# Nanobody mutations against a methyltransferase type 11 domain-containing protein

Target, a methyltransferase type 11 domain-containing protein: MNTAASHALGYPYFPYYPVVLDILRSRLAGRVLDAPCNRGWLGDMVRPATGRDVELDGIGPAGLPASANGYRRLTVHDLETPLPAAVPYDAVVCSEAIHLASNPGLLVRGFHDALRPGGTLVLTTPNAGRVRVRLRALLRGVHVDPWSAAARTEGALFPLGFAQLHQLLAHHGFHDITLHSVAETRQGRWLDHLLAWPARRYCRARLKHAQDEDSRHFWRQAGSEPSAHGNWLVVSARRPGER

Starting nanobody (VHH): QVQLQESGGGLVAAGGSLRLSCAASGNLFGIHNMGWYRQAPGKERELVASILRSGDSVYADSVKGRFTISRDNAKNTVYLAMASLKPEDTAVYYCAARRSDDPNVISNEAEDYDYWGQGTQVTVSS

The predicted pose of the binder on its target:
């Protein structure tokens, strides 16, 4: 799928789409929840990309997606309220929504409960941990002017870097929390790499002194290229298995 | 124990318009999701549009922007306004209804619909 093809279907193409699809393929997901289903991109792409007859359900607020193809069922639901009970899913995809939720903990808990034991949550969100975003916050004392037009239309209620997203997921019982790289034009901006170097050095030092595998896994990712420079965080996490 | 009666089909020139109606009667408890399917000669039955009592609706990509589904809950009637009709829209149009406990779920699977009308022919001449 390219940019022109996705625009004809009524949604933009984002570079993280292949990453989400690869996660779903590698997990052999059979029943998937798209929460929120947004404009329906997953419905068009999941079966061609995974080569599987995925049973895809969508959920979201009133004004259902412009592209409904590929969804078995669509549920009108306000994601600011608890998710309705359903047959457990192998995977849940939450793209571009967690940072806009007024209660992201409620949403993450709902995803945990919607998954079968051992199921996989896949989240995407704009990366508030990018070095330029962090520098802007340092110099201004705030992440975003709450009265700006950009904040009202594009801004996050809860700007999330990898560390904050990891803690949110871990608090609600997820493990194997993995940050994925997105192939995007990361033009050779050596200045960005220079500006990010103190934070990455700090993370490397914490990694060197880490006492257990969970801590090492966290610090390796917190100091990684996707964490410091990526435009989006694409994170997978597992609901614990019964064994 | 639900009866669905379609009306409004017919012959129309390409670019023209039609409005289909589907009146539901009988025991309508739990009937929240209603919709229109169509079947062209030699083809499988496919979703055209579906709607909840709330008015929330979905469309097949082939008809989006040209067709509008609506309902009058007081009359238990669902409408399909079809505009900019093309010869490819020629088919038998079926009204369908689904009984469920959850009023907010639209199903796009034909096998989930419990009740079907007899169908109304729509023919678009070139």
């Amino acid at each position: 799928m390219n940019t022109a093809a996705s625009h004809a279907l009524g949604y933009p193409y984002f570079p993280y789409y292949p990453v989400v699809l690869d996660i779903l393929r590698s997990r052999l997901a059979g029943r998937v929840l798209d929460a929120p289903c947004n404009r329906g991109w997953l419905g068009d792409m999941v079966r061609p990309a995974t080569g599987r007859d995925v049973e895809l359900d969508g959920i979201g607020p009133a004004g259902l997606p412009a592209s409904a193809n590929g969804y078995r069922r669509l549920t009108v639901h306000d994601l600011e309220t608890p998710l309705p009970a359903a047959v457990p899913y192998d995977a849940v995809v939450c793209s571009e929504a967690i940072h806009l939720a007024s209660n992201p903990g409620l949403l993450v808990r709902g995803f945990h409960d919607a998954l079968r034991p051992g199921g996989t949550l896949v989240l995407t969100t704009p990366n508030a941990g990018r070095v330029r975003v962090r520098l802007r916050a340092l110099l201004r004392g705030v992440h975003v002017d709450p009265w700006s037009a950009a904040a009202r239309t594009e801004g996050a209620l809860f700007p999330l870097g990898f560390a904050q997203l990891h803690q949110l997921l871990a608090h609600h019982g997820f493990h194997d929390i993995t940050l994925h790289s997105v192939a995007e034009t990361r033009q050779g901006r050596w200045l960005d790499h220079l500006l990010a170097w103190p934070a990455r050095r700090y993370c490397r030092a914490r990694l060197k002194h880490a006492q257990d595998e969970d801590s090492r896994h966290f610090w390796r990712q917190a100091g990684s290229e996707p964490s410091a420079h990526g435009n989006w965080l694409v994170v997978s996490a597992r609901r614990p298995g019964e064994r | 124990q639900v009866q669905l009666q379609e009306s409004g089909g017919g012959l129309v020139a390409a670019g023209g318009s039609l409005r289909l109606s589907c009146a539901a009667s009988g025991n309508l408890f739990g009937i929240h999701n209603m919709g229109w399917y169509r079947q062209a000669p030699g083809k499988e039955r496919e979703l055209v549009a579906s709607i909840l009592r709330s008015g929330d609706s979905v469309y097949a990509d082939s008809v989006k922007g040209r067709f509008t589904i609506s309902r009058d809950n007081a009359k238990n009637t669902v409408y399909l306004a079809m505009a900019s009709l093309k010869p490819e829209d020629t088919a038998v149009y079926y009204c369908a209804a689904r009984r469920s406990d959850d009023p907010n779920v639209i199903s796009n699977e034909a096998e989930d619909y419990d009740y079907w009308g007899q169908g109304t022919q729509v023919t678009v001449s070139s």

The site comprised a target strand, R73 to V76, and the loop residues before it: L64, A66 to N69, Y71 and R72. The nanobody's CDR3 ran alongside, with N104, I106 and N108 forming backbone hydrogen bonds to target V76, L74 and R72, respectively. CDR2 and nearby framework residues also met the target. Numbering is sequential along each chain and follows no antibody scheme.

All structures and binding effects here came from computation and would need testing in the laboratory. Each step was compared with the reference, the best design up to that point.

## 1. Y59R + S107V

Predicted affinity was essentially unchanged, and the starting design remained the reference. In CDR2, Y59 had only grazed target A68, whereas R59 made backbone hydrogen bonds with A66 and A68. CDR3 position 107 stayed marginal to target R72 and R73. Elsewhere, binder K64 lost contact with A66, and binder D112 lost its salt bridge to R73, so gains and losses may have cancelled.

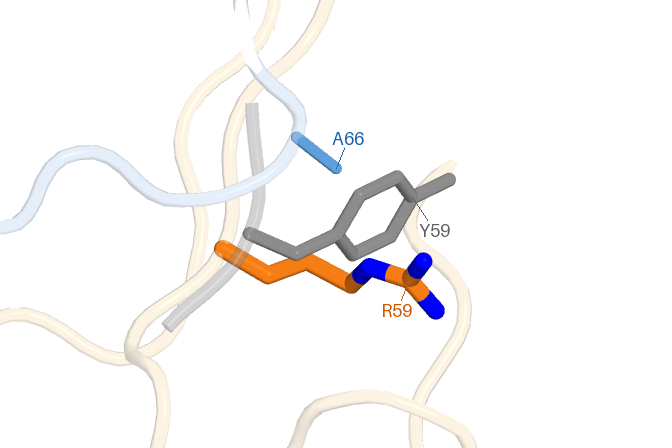
Y59R near target A66, with the old side chain in gray, the new one in orange and target residues in blue. These views use one predicted model apiece and draw its polar contacts as dashes; the discussion ignores those that don't recur across predictions.

## 2. N108W

This mutant was predicted to bind much worse and was discarded. In CDR3, N108 had hydrogen-bonded to the backbone of target Y71 and paired backbone to backbone with R72. With tryptophan, no reliable binding arrangement emerged. The bulky indole probably could not fit where the target loop meets the strand.

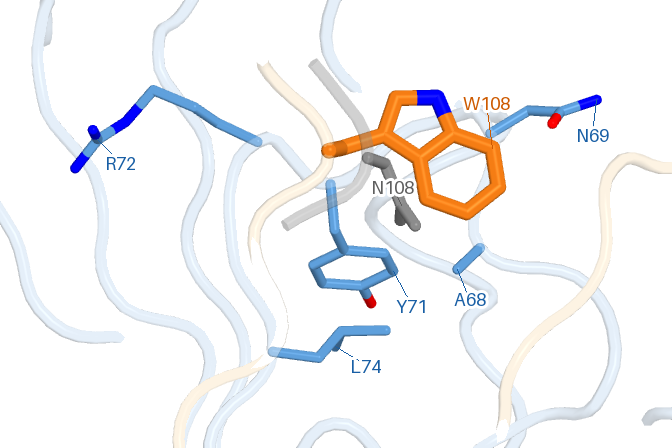
N108W with target A68, N69, Y71, R72 and L74.

## 3. V105T

Predicted affinity increased, and the mutant became the reference. V105 in CDR3 had rested against target R73 and T75. Threonine kept these contacts and added a hydrogen bond to T75. It has nearly the shape of valine, with a hydroxyl replacing a methyl, so the gain likely came from supplying a polar partner without disturbing the fit.

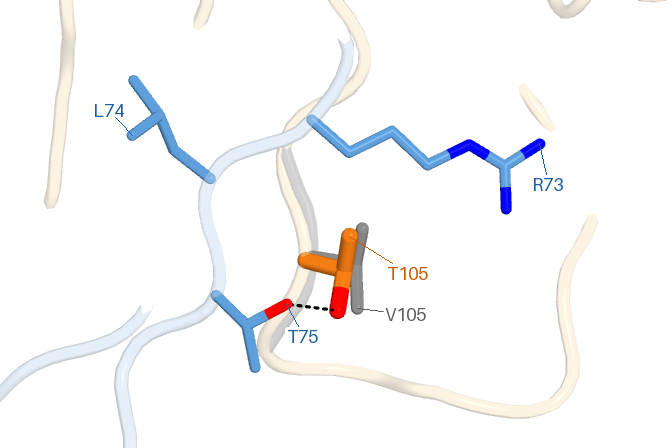
V105T with target R73, L74 and T75.

## 4. D102Y + T105L

The pair strongly underperformed in silico and was not kept. In the reference, CDR3 residue D102 had only brushed target T75, while T105 hydrogen-bonded to it. The variant could not be placed on the target with confidence. Leucine lacks the hydroxyl for that bond, a plausible cost, but the large tyrosine may also have contributed.

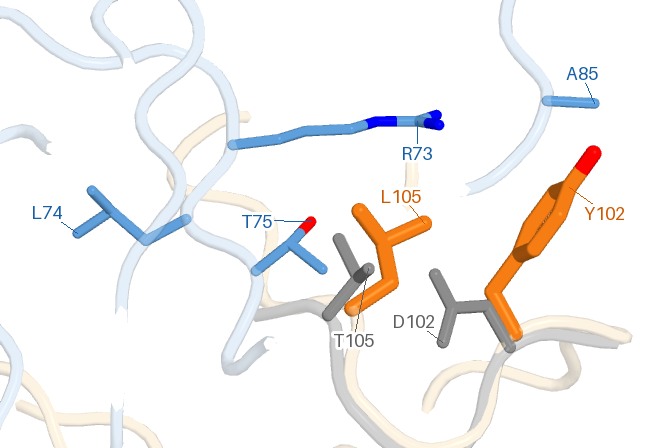
D102Y + T105L overlaid on the reference complex, with target R73, L74, T75 and A85.

## 5. L52V + S57Q + S107E

Predicted affinity fell sharply, leaving the reference unchanged. All these positions had been peripheral: CDR2 residues L52 and S57 lay near target V76 and P65, and CDR3 residue S107 near R72 and R73. Although glutamate might seem suited to neighbouring arginines, no dependable complex was obtained. The slight original contacts did not explain the loss.

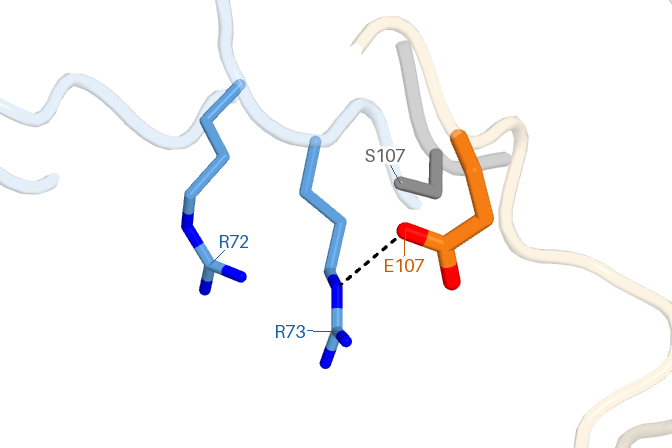
S107E with target R72 and R73.

## 6. N108L + D112E

This variant was predicted to bind better and replaced the reference. Binder N108 had hydrogen-bonded to the backbone of target A68 and Y71. Leucine gave up those bonds but nestled against A68, Y71, R72 and L74, preserving the backbone pairing with R72. Further along CDR3, D112 had formed a salt bridge with R73, and the longer glutamate reached both R72 and R73.

Binder D56 lost its contacts with target A62 and G63, and V58 its contact with A68. Better nonpolar packing and wider charge pairing could each have outweighed these losses, but their shares were not separated.

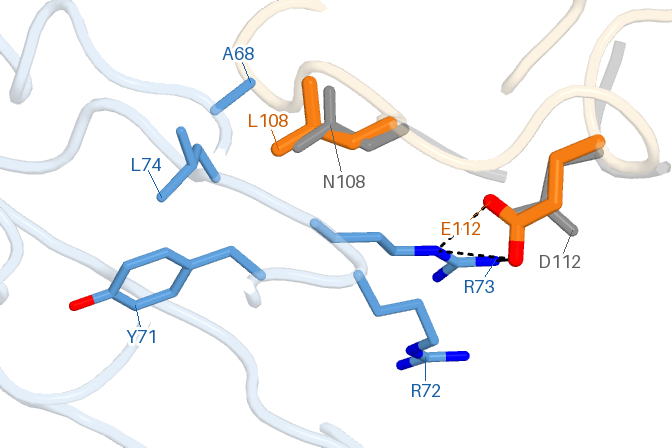
N108L + D112E with target A68, Y71, R72, R73 and L74.

## 7. T105V + E112W

A large decrease in predicted affinity ruled out this pair. Binder V105 still touched target T75 but lost the hydrogen bond and the contact with R73. W112 lay against R73 in place of glutamate's salt bridges to R72 and R73. Binder R98 was no longer close to the like-charged R73, but any relief was apparently too small to offset the missing polar interactions.

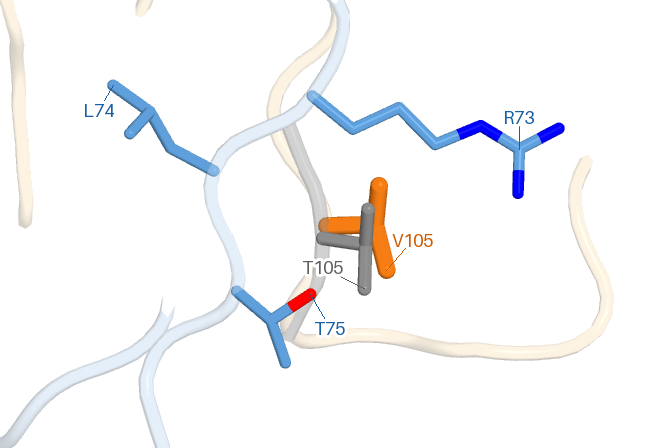
T105V with target R73, L74 and T75.

## 8. T105L + L108I

The variant was predicted to bind far worse and was set aside. Binder L105 touched target R73 but no longer engaged T75. I108 retained leucine's contacts and added R73, while binder L52 came against V76. The loss at T75 was the most visible explanation, though isoleucine's branching near the backbone may also have fitted less well.

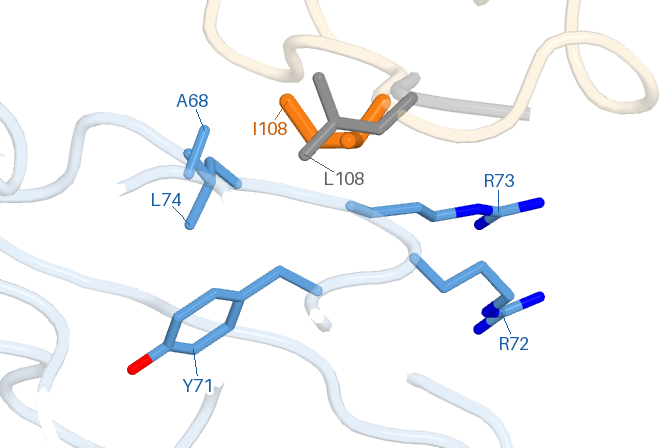
L108I with target A68, Y71, R72, R73 and L74.

## 9. N104E + L108S

Predicted affinity dropped steeply, and the reference stood. Binder N104 had lain against target V76 and paired with its backbone, while L108 held the other end of the paired segment. No well-defined complex was found for the variant. Serine is too small to reproduce leucine's packing, and glutamate would put a charge beside nonpolar V76, so either could have been responsible.

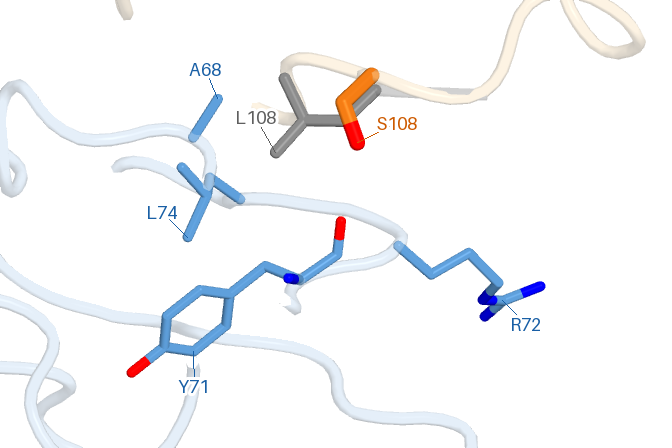
L108S superimposed on the reference complex, with target A68, Y71, R72 and L74.

## 10. T105I + L108V

This combination underperformed in silico by a wide margin and was dropped. Binder I105 kept contact with target R73 and T75 but could not form threonine's hydrogen bond. The shorter V108 retained A68, Y71 and the backbone bond to R72, yet no longer reached L74. Binder V58 regained contact with A68, apparently without making up the difference.

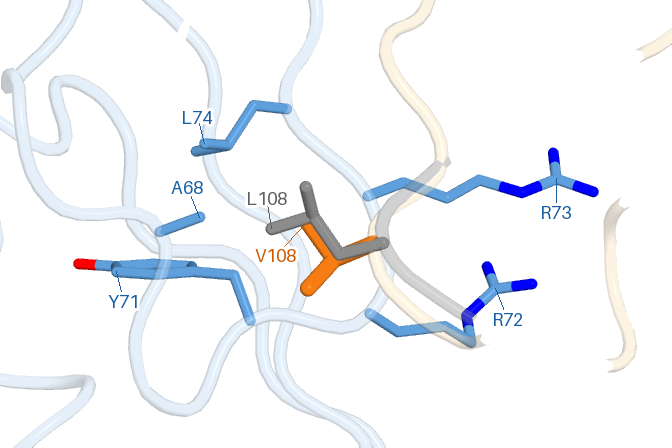
L108V with target A68, Y71, R72, R73 and L74.

## 11. T105I

Alone, this mutation decreased predicted affinity, and threonine was retained. Isoleucine again sat against target R73 and T75 without the hydrogen bond. Together with step 3, this pointed to the hydroxyl as the useful feature at binder position 105. The decrease was smaller than in step 10, suggesting that L108V had carried its own cost.

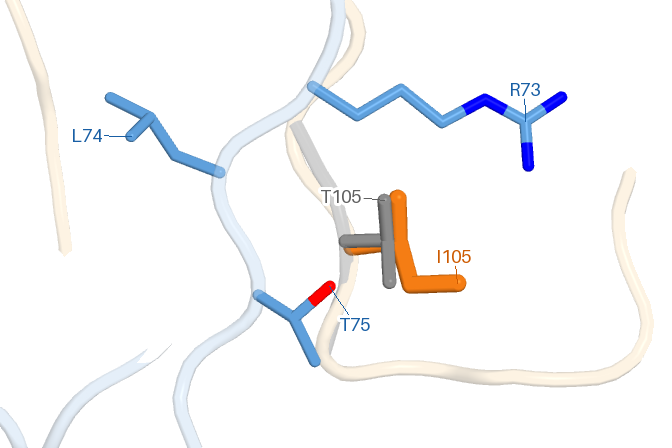
T105I with target R73, L74 and T75.

## 12. D56T + S57N + E109V

The triple mutant outperformed the reference in silico and took its place. In CDR2, T56 touched target V76 as aspartate had, and position 57 still made no stable contact. In CDR3, V109 lay against R72 as glutamate had. The contacts therefore did not account for the gain. Neither acid had formed a salt bridge with the target, so neutral replacements may have eased the cost of shielding them from water, but no mutation was tested alone.

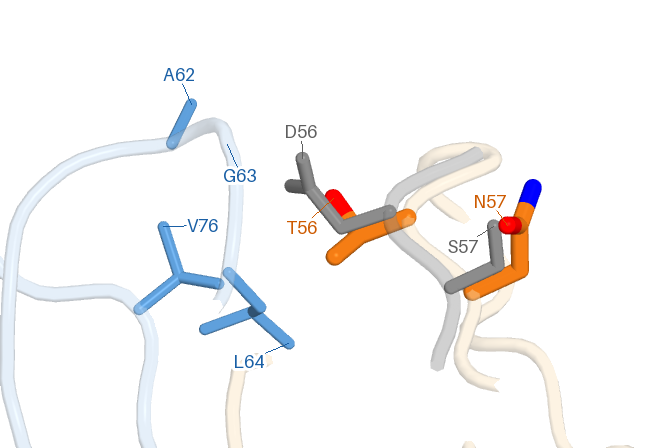
D56T + S57N with target A62, G63, L64 and V76.

## 13. V109W + E112N

Predicted binding was much worse, and neither mutation was carried forward. Binder W109 contacted target R72, as valine had. Neutral N112 only skimmed R72 and lost the salt bridges to both R72 and R73. Binder T105 gained packing against T75, and R98 was no longer near R73. The lost charge pairing was the likeliest cause, although tryptophan's bulk could not be excluded.

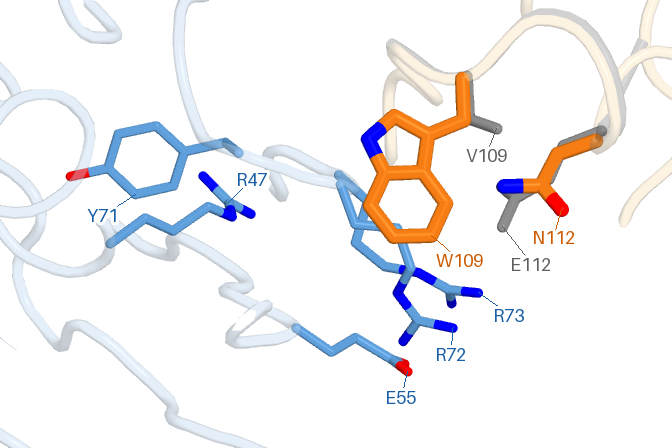
V109W + E112N with target R47, E55, Y71, R72 and R73.

## 14. D102L + L108F

These mutations greatly decreased predicted affinity and were not adopted. Binder position 102 went from a faint contact with target T75 to no lasting contact. F108 kept A68, L74 and the backbone bond to R72, and added packing against R72 and R73, but lost Y71. As with tryptophan in step 2, an aromatic ring may have suited this space poorly, though D102L could also have affected the shape of CDR3.

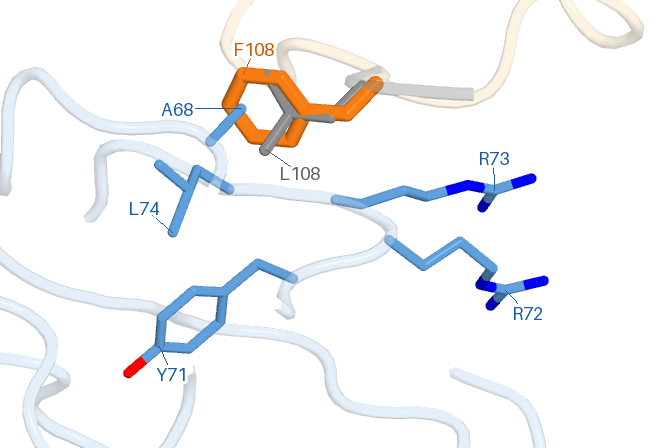
L108F with target A68, Y71, R72, R73 and L74.

## 15. I106P + S107G

The variant was predicted to bind far worse, so the reference was kept. Binder I106 had paired with the backbone of target L74, and S107 had sat at the fringe of R72 and R73. The variant yielded no credible bound structure. Proline lacks a backbone NH and glycine adds flexibility, so either could have disrupted the strand pairing.

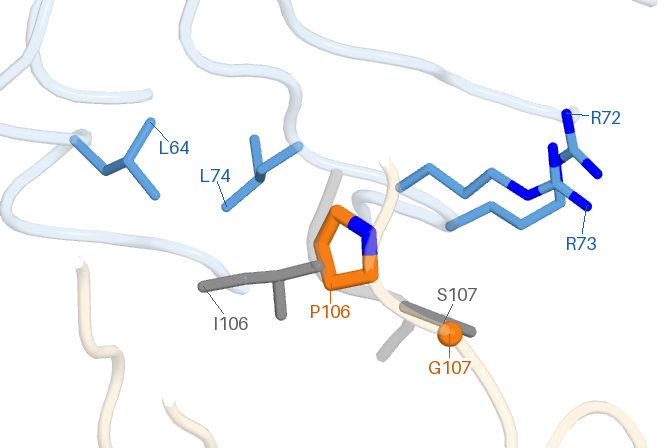
I106P + S107G laid onto the reference complex, with target L64, R72, R73 and L74.

## 16. E112V

Predicted affinity decreased greatly, and glutamate stayed. Binder V112 made no persistent target contact, forfeiting the salt bridges to R72 and R73, while T105 gained packing against T75. This single mutation supported the reading of steps 7 and 13 that the acidic side chain at position 112 mattered.

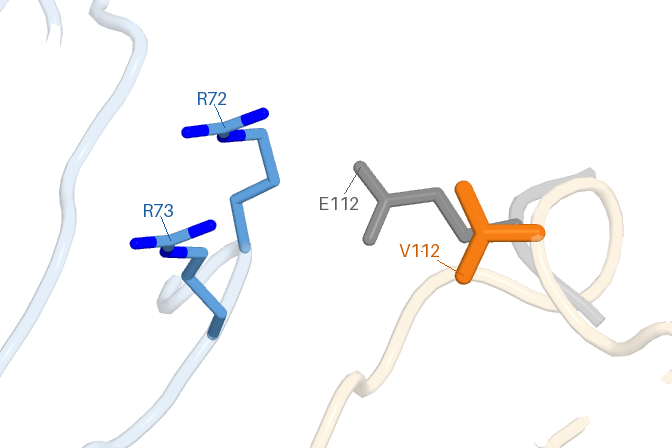
E112V with target R72 and R73.

## Best design and what the target favors

The best design came from step 12 and carried D56T + S57N + V105T + N108L + E109V + D112E. It was predicted to bind far better than the starting nanobody, with a confidently modelled interface.

Final sequence: QVQLQESGGGLVAAGGSLRLSCAASGNLFGIHNMGWYRQAPGKERELVASILRSGTNVYADSVKGRFTISRDNAKNTVYLAMASLKPEDTAVYYCAARRSDDPNTISLVAEEYDYWGQGTQVTVSS

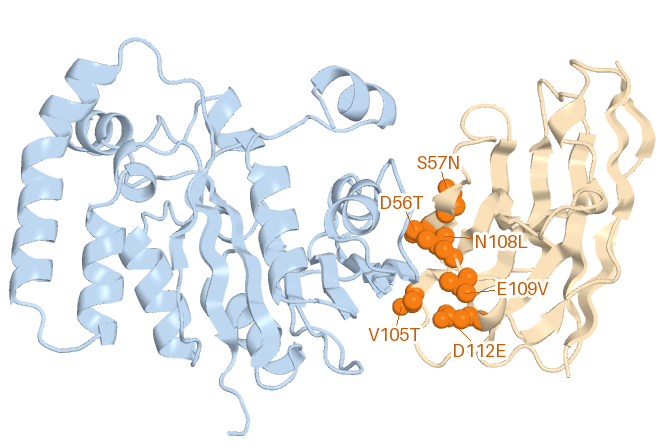
The whole final complex, with the target in pale blue, the binder in pale orange and side chains that differ from the start as orange spheres.

The predictions favored a CDR3 whose backbone pairs with the target through positions 104, 106 and 108. Along it, they favored threonine at 105 to hydrogen-bond with target T75, leucine at 108 to fit among A68, Y71 and L74, and glutamate at 112 to pair with R72 and R73. At the edges, neutral T56 and V109 lay against target V76 and R72, though their individual value was unresolved, and framework D61 hydrogen-bonded to target N69.

The predictions argued against purely nonpolar side chains at binder position 105 and against removing the charge at 112. Tryptophan at 108 was also disfavored. Evidence against phenylalanine, isoleucine, valine or serine there, and against proline or glycine within the paired segment, was less direct because it came only from combined mutations.